Client: How does a nanobody hold a site made mostly of loops, where oily side chains and bare glycine backbone sit among histidines and charged groups? The target is a cupin domain-containing protein from Histoplasma.

Target sequence: MSDEQTPQRVITTHDASAASIFDTSVPTTVPVVEFPSGLATFSTQYATEGFPVSLSANTDIQIYCNHLANPGGIVINNGTIMRTIVMKPGGLSHMHRTISVDTGVVIDGSLELLLDSGESRILRKGDVFVQRATMHMWKNTSSTEPATMVVFTQPCAPLEVAGKLLEEEHRV

Starting nanobody: DVQLVESGGGLVQPGGSLRLSCAASESIVSKYSMAWYRQGPGEQRELVAVITTGGSISYADSVKGRFTISRDNAKNMVYLLMSNLRPEDTAVYYCNRIYAGPWGQGTQVTVSS

Co-folded model of the target and the binder:
């Protein structure tokens, strides 16, 4: 049962006559899950495995439903995951790197993206980001209002910078 | 479904040592980055130690040099060896994938002066 203001996620598919229709096998309201810190939540809007993505026999929908039921890591091996992330007022993430390309957009509120170099940018509604396996943290700039972004995460090939192979890292 | 069982907590004096164990019901320890968290009364869950699938290890500054995370992929186990314990280490300790839930019941560590 959806909240009046809860965004929906719509999936399209085909009927037996190959006409385009809306899928009804998956609810339009996506479960909200808390990150371990309790300072942010996420909703997994979709997930795929492989390139090109297989749609035959609804394989992609089945893979997505499996990721919903059995949440794994931040990055899907050989796949893409789309998340809506809500940073609670005053919320922040720890400084971390995944070996991935993370693309996204801020859709509400304001977020600071801080890099391990000490550089940062404040991103507001409509601002887009592309993170290329960078060590970063997110901070909500407001102590009273939540901030929301939509993020697509894809694994990247191993990356060497300045003779150093970059690896998944979490600074606590 | 994944179940996580933490054990090895207890009451110790400052300077003491404990070894926490985390048993997972499924083969997740080799597939995902694993972490230990702790939660004091009325506090949010705090990330304490991480071991990635690639074997990279990191610790919170407050425990660095005193705690050691390790894993046994064949046994699907994660460990936290805690030494030189201090009263501020008192908390319920949880293991999990670095990503969200489900959570086990945790194991209580109490360091009493």
């Amino acid at each position: 049962m959806s909240d009046e203001q809860t965004p929906q996620r719509v999936i399209t598919t085909h009927d037996a006559s190959a006409a385009s229709i809306f899928d009804t096998s998956v609810p339009t309201t996506v479960p909200v899950v808390e990150f371990p810190s309790g300072l942010a939540t996420f909703s997994t809007q979709y997930a795929t495995e492989g390139f090109p993505v297989s749609l035959s026999a609804n394989t992609d929908i089945q893979i997505y439903c499996n990721h919903l039921a059995n949440p794994g890591g931040i990055v899907i091996n050989n796949g893409t995951i789309m998340r809506t992330i809500v940073m609670k007022p005053g919320g922040l993430s720890h400084m971390h790197r995944t070996i991935s390309v993370d693309t996204g957009v801020v859709i509400d509120g304001s977020l600071e993206l801080l890099l391990d170099s000490g550089e940062s940018r404040i991103l507001r509604k409509g601002d887009v980001f592309v993170q290329r396996a960078t060590m970063h943290m997110w901070k909500n700039t407001s102590s009273t209002e939540p901030a929301t972004m939509v993020v697509f995460t894809q694994p990247c090939a191993p990356l060497e910078v300045a003779g150093k192979l970059l690896e998944e890292e979490h600074r606590v | 479904d994944v179940q996580l069982v933490e054990s090895g907590g207890g009451l110790v004096q400052p300077g003491g040592s404990l070894r926490l164990s985390c048993a997972a019901s499924e083969s997740i320890v080799s597939k995902y980055s694993m972490a230990w968290y702790r939660q004091g009364p009325g506090e949010q869950r705090e990330l304490v130690a991480v071991i990635t699938t690639g074997g990279s290890i990191s610790y919170a500054d407050s425990v660095k040099g005193r705690f050691t995370i390790s894993r046994d992929n064949a046994k699907n186990m994660v460990y936290l060896l805690m030494s030189n314990l201090r009263p501020e280490d008192t908390a319920v300790y949880y293991c999990n994938r670095i990503y969200a839930g489900p959570w086990g019941q945790g194991t209580q560590v109490t360091v009493s002066s």

Consultant: It has to cover nonpolar surface while leaving polar groups a partner or access to water. Every structure and binding effect here is a computed best guess, not a measurement. Numbering runs sequentially along each chain, not by an antibody scheme. Each mutant is built on and compared with the baseline, the best design so far.

Client: Binder Y99, in CDR3, touches target F35, F42, P71, G72, G73 and I74, and hydrogen-bonds to R83. Is Y99->R likely to make the binder stickier?

Consultant: No, it is predicted to be less sticky. Arginine keeps only F35 and I74, and brings its positive charge near target R83, which probably repels it.

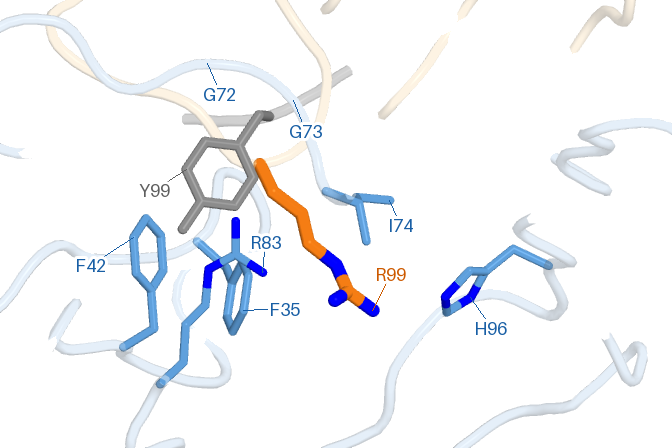
Y99->R near target F35, I74 and R83, with the old side chain gray, the new one orange and target residues blue. Only one of the repeated predictions is pictured each time, with dashes for its possible hydrogen bonds; only those that persist from model to model count as bonds in the text.

Client: Binder T52, in CDR2, rests against target E168. Is the T52->R mutant a weaker or stronger partner?

Consultant: Far weaker, the prediction suggests. No reliable binding arrangement emerges. The opposite charges look attractive, but arginine may simply be too long for the space.

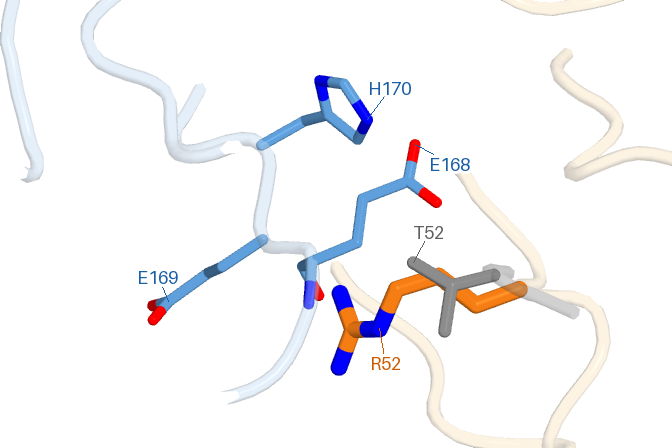
T52->R beside target E168, E169 and H170.

Client: Binder S33, in CDR1, hydrogen-bonds to target E168. Does S33->F raise, lower or preserve binding?

Consultant: It lowers predicted binding sharply, and the binder's placement becomes uncertain. Phenylalanine cannot replace the hydroxyl's hydrogen bond, and its ring may crowd the carboxylate.

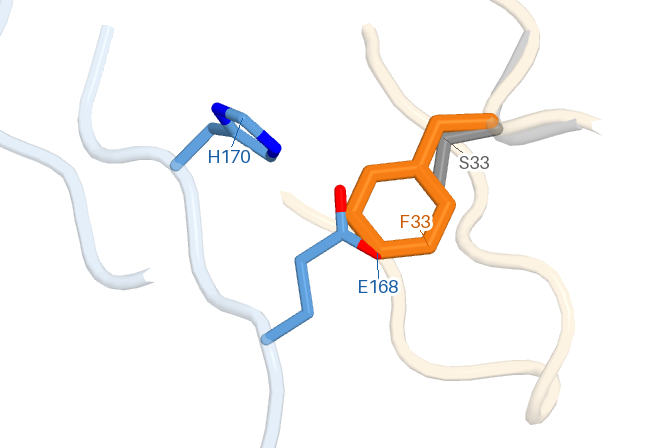
S33->F laid onto the baseline's pose, beside target E168 and H170.

Client: Binder I98, in CDR3, lies against target H170. Would I98->G strengthen the grip?

Consultant: No, the modelled grip is much weaker, with no trustworthy pose. Glycine presumably both removes the packing against histidine and loosens the loop.

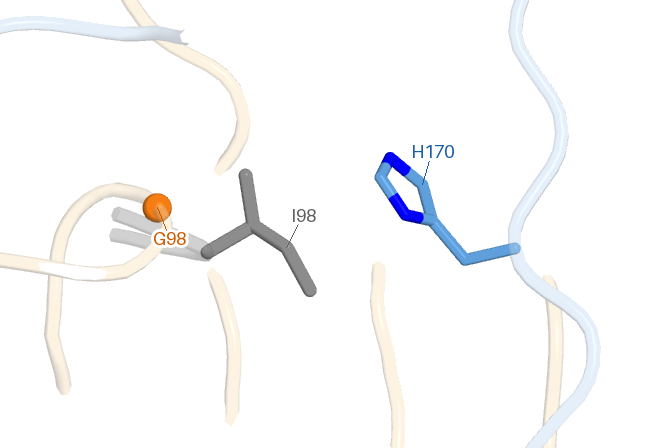
I98->G beside target H170.

Client: Binder V50, in CDR2, also meets target H170. Should I worry about V50->L?

Consultant: Yes, binding is predicted to worsen. Leucine still touches H170, so the contacts alone don't explain the loss.

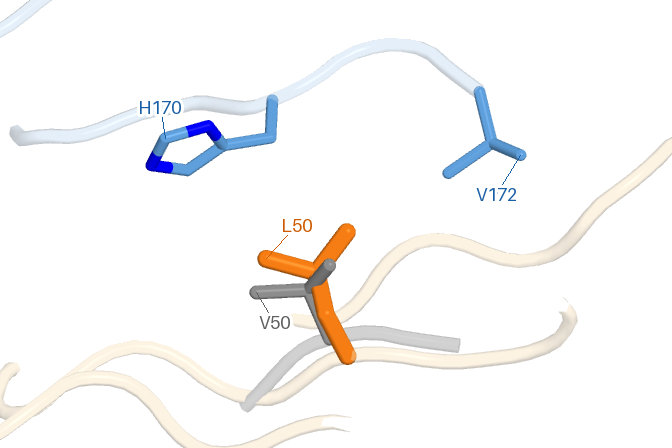
V50->L near target H170 and V172.

Client: Binder Y59, in CDR2, only grazes target V172. Is Y59->D likely to make the binder stickier?

Consultant: No, predicted binding is about unchanged. Aspartate grazes V172 too, suggesting a peripheral position, although binder Y99 picks up target H170. The starting design remains the baseline.

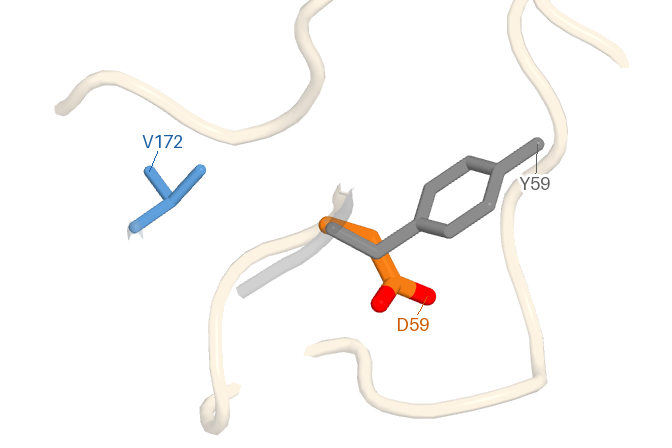
Y59->D near target V172.

Client: Back to binder Y99, with its broad contacts and hydrogen bond to target R83. Is Y99->D a weaker or stronger partner?

Consultant: Apparently neither, as modelled, so tyrosine stays. Aspartate merely brushes target F35, P36, F42, G72 and I74. The contacts don't account for the tie, but perhaps tyrosine contributes less than its many neighbours suggest.

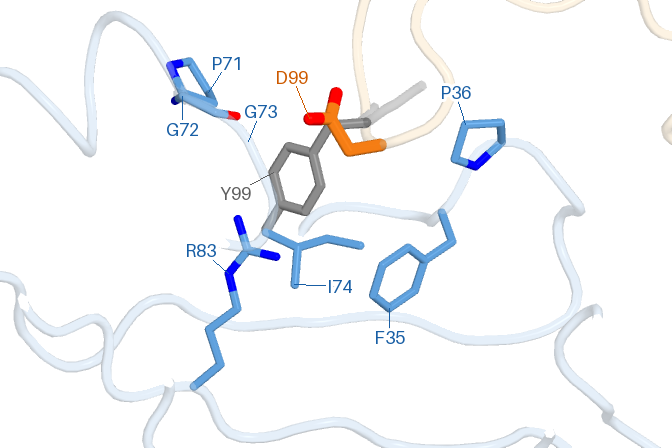
Y99->D near target F35, P36, G72, I74 and R83.

Client: Consider Y99->W, replacing that same tyrosine beside target F35, I74 and R83. Does it raise, lower or preserve binding?

Consultant: It raises predicted binding and becomes the baseline. Tryptophan keeps F35 and I74 but trades tyrosine's other partners for target H94, H96 and H170, while binder R97 gains target G72. The larger ring system plausibly bridges the oily patch and the histidines.

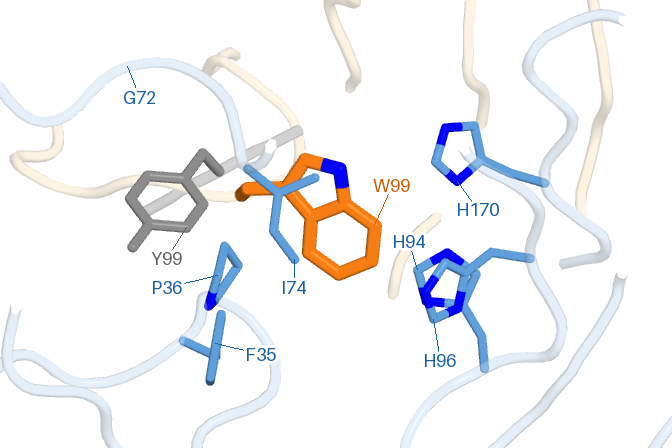
Y99->W among target F35, I74, H94, H96 and H170.

Client: On this baseline, binder V50 still touches target H170. Would V50->L strengthen the grip here?

Consultant: No, it greatly weakens the computed grip. Leucine keeps H170, but binder W99 loses all three histidines and meets target F42 and R83 instead, while binder A100 gains target F35. The longer side chain may disturb the fit around H170, which would matter more once tryptophan relies on it.

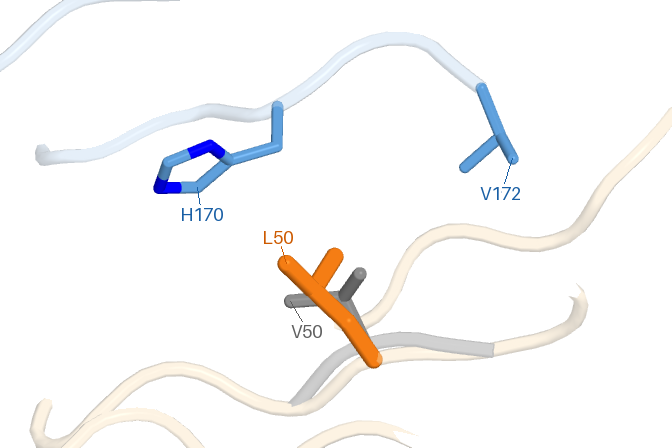
V50->L in the W99 design, near target H170 and V172.

Client: Binder A100, in CDR3, now touches target P71. Should I worry about A100->Y?

Consultant: No, it is expected to enhance binding, and it joins the baseline. Tyrosine keeps P71, probably covering the proline ring more fully than a methyl can. Elsewhere, binder S58 gains a hydrogen bond to the target's V172 backbone, and binder R97 loses target G72.

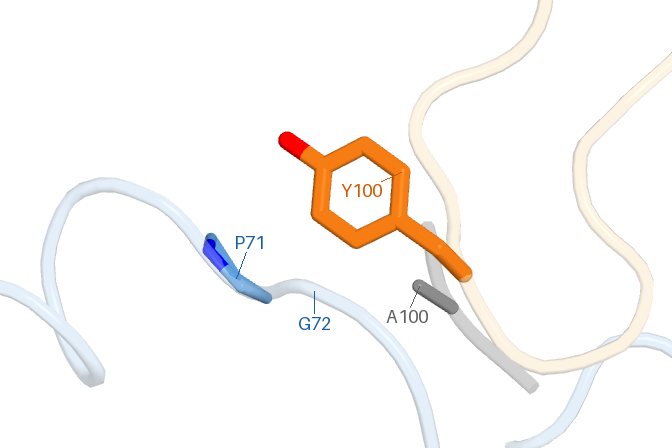
A100->Y beside target P71 and G72.

Client: Binder R97, in CDR3, hydrogen-bonds to the backbone of target P71. Is R97->I likely to make the binder stickier?

Consultant: Yes, stickier by prediction, so this substitution is kept too. Isoleucine gives up the bond and settles against target G72. A compact nonpolar group may suit that exposed glycine better than a flexible, charged one that is costly to pull out of water.

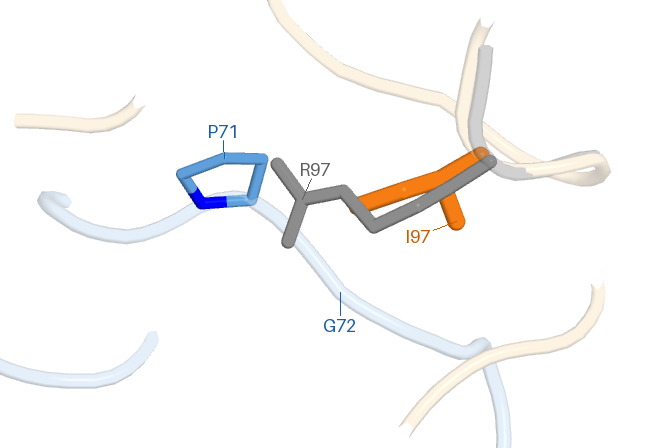
R97->I beside target P71 and G72.

Client: Binder Y59 still scarcely reaches target V172. Is Y59->D a weaker or stronger partner now?

Consultant: Apparently neither, in the prediction, and the baseline stands. Binder V50 and A60 gain contact with V172, but the aspartate stays at the fringe, which probably explains the indifference.

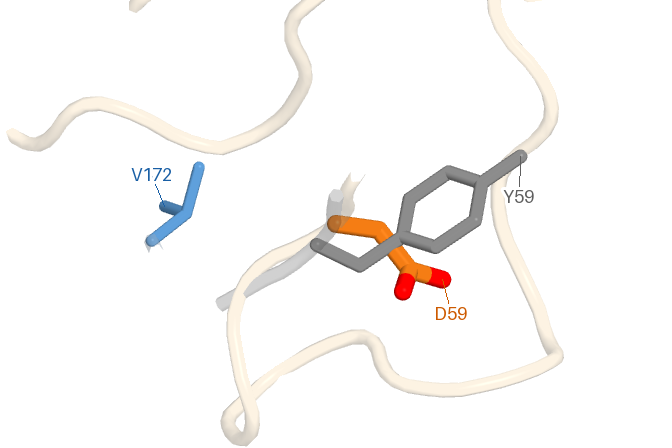
Y59->D in the I97 design, near target V172.

Client: Binder W99 spans target F35, I74, H94, H96 and H170. Does W99->I raise, lower or preserve binding?

Consultant: It lowers computed binding. Isoleucine touches target F35, G73 and I74 but none of the histidines. Binder Y100 also loses target G72, though binder Q44 and A60 gain target L39 and V172, respectively. Oiliness without tryptophan's reach seems insufficient.

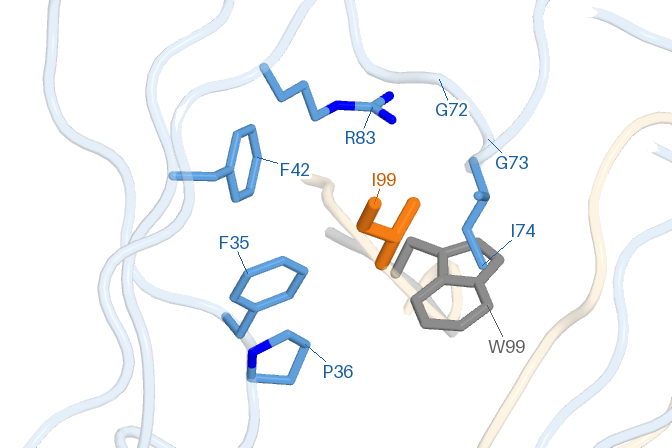
W99->I near target F35, G73 and I74.

Client: Binder Y32, in CDR1, lies over target G72 and G73. Would Y32->Q strengthen the grip?

Consultant: No, modelled binding stays roughly where it is, and tyrosine is retained. Glutamine keeps G72 and hydrogen-bonds to the G73 backbone, while binder S58 loses its bond to target V172. The gains and losses may cancel.

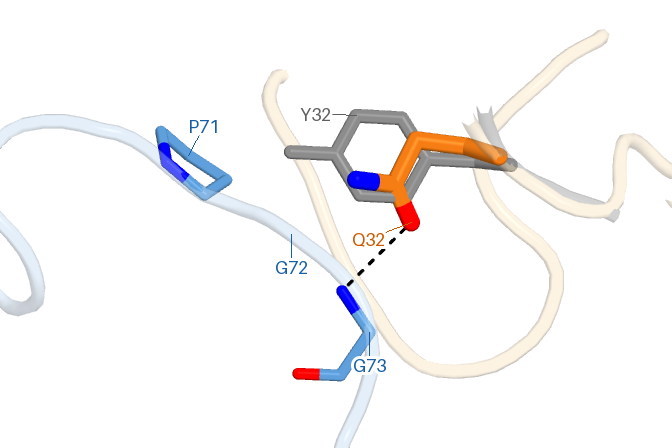
Y32->Q beside target P71, G72 and G73.

Client: Binder I97 sits against target G72. Should I worry about I97->A?

Consultant: Yes, binding is expected to worsen. Alanine loses G72 and only skims target P36, and the bond from binder S58 to target V172 disappears. A methyl is probably too small to fill the space.

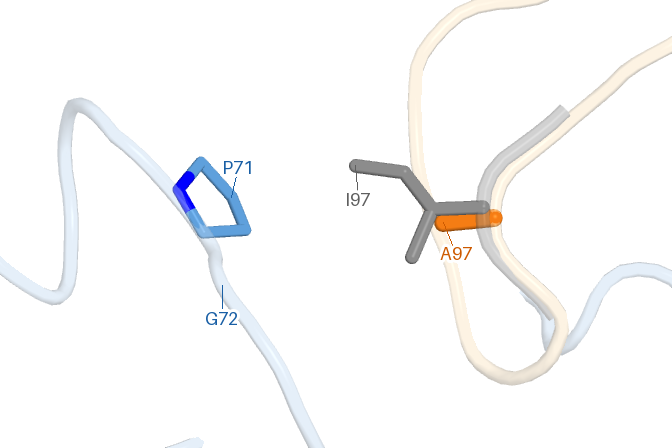
I97->A near target P71 and G72.

Client: Binder W99 still links target F35 and I74 to the three histidines. Is W99->Y likely to be stickier, now that its neighbours have changed?

Consultant: No, it is predicted to be less sticky. Tyrosine reaches target I74, H96 and H170 but misses F35 and H94, suggesting that one ring cannot cover the whole patch.

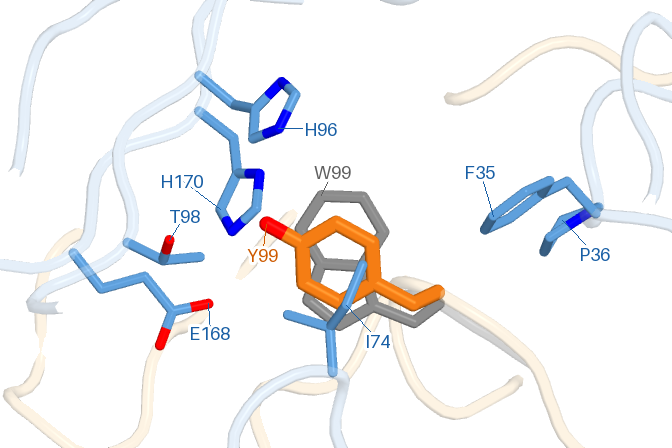
W99->Y near target F35, I74, H96 and H170.

Client: Which design comes out best?

Consultant: R97->I + Y99->W + A100->Y, which is predicted to bind far better than the start and has a confidently modelled interface.

Its sequence: DVQLVESGGGLVQPGGSLRLSCAASESIVSKYSMAWYRQGPGEQRELVAVITTGGSISYADSVKGRFTISRDNAKNMVYLLMSNLRPEDTAVYYCNIIWYGPWGQGTQVTVSS

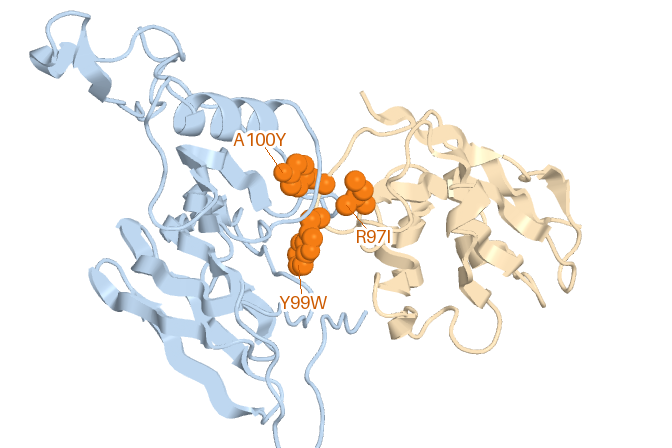
The final complex, with the target pale blue, the binder pale orange and the substituted side chains as orange spheres.

Client: So what does this target want from a binder?

Consultant: The predictions favor a nonpolar, aromatic CDR3. Tryptophan at 99 spans target F35, I74 and the histidines. Tyrosine at 100 covers target F42, P71 and G72, while isoleucines at 97 and 98 meet target G72 and H170, respectively.

Around target E168 and H170, they favor keeping the binder's small residues: S33 for its hydrogen bond, and T52 and V50 for a close fit. Binder positions 32 and 59 tolerate the polar substitutions tried, without gain. The predictions argue against extra bulk at binder positions 33, 50 and 52, against stripping down 97 or 98, and against a positive charge at 99, close to target R83.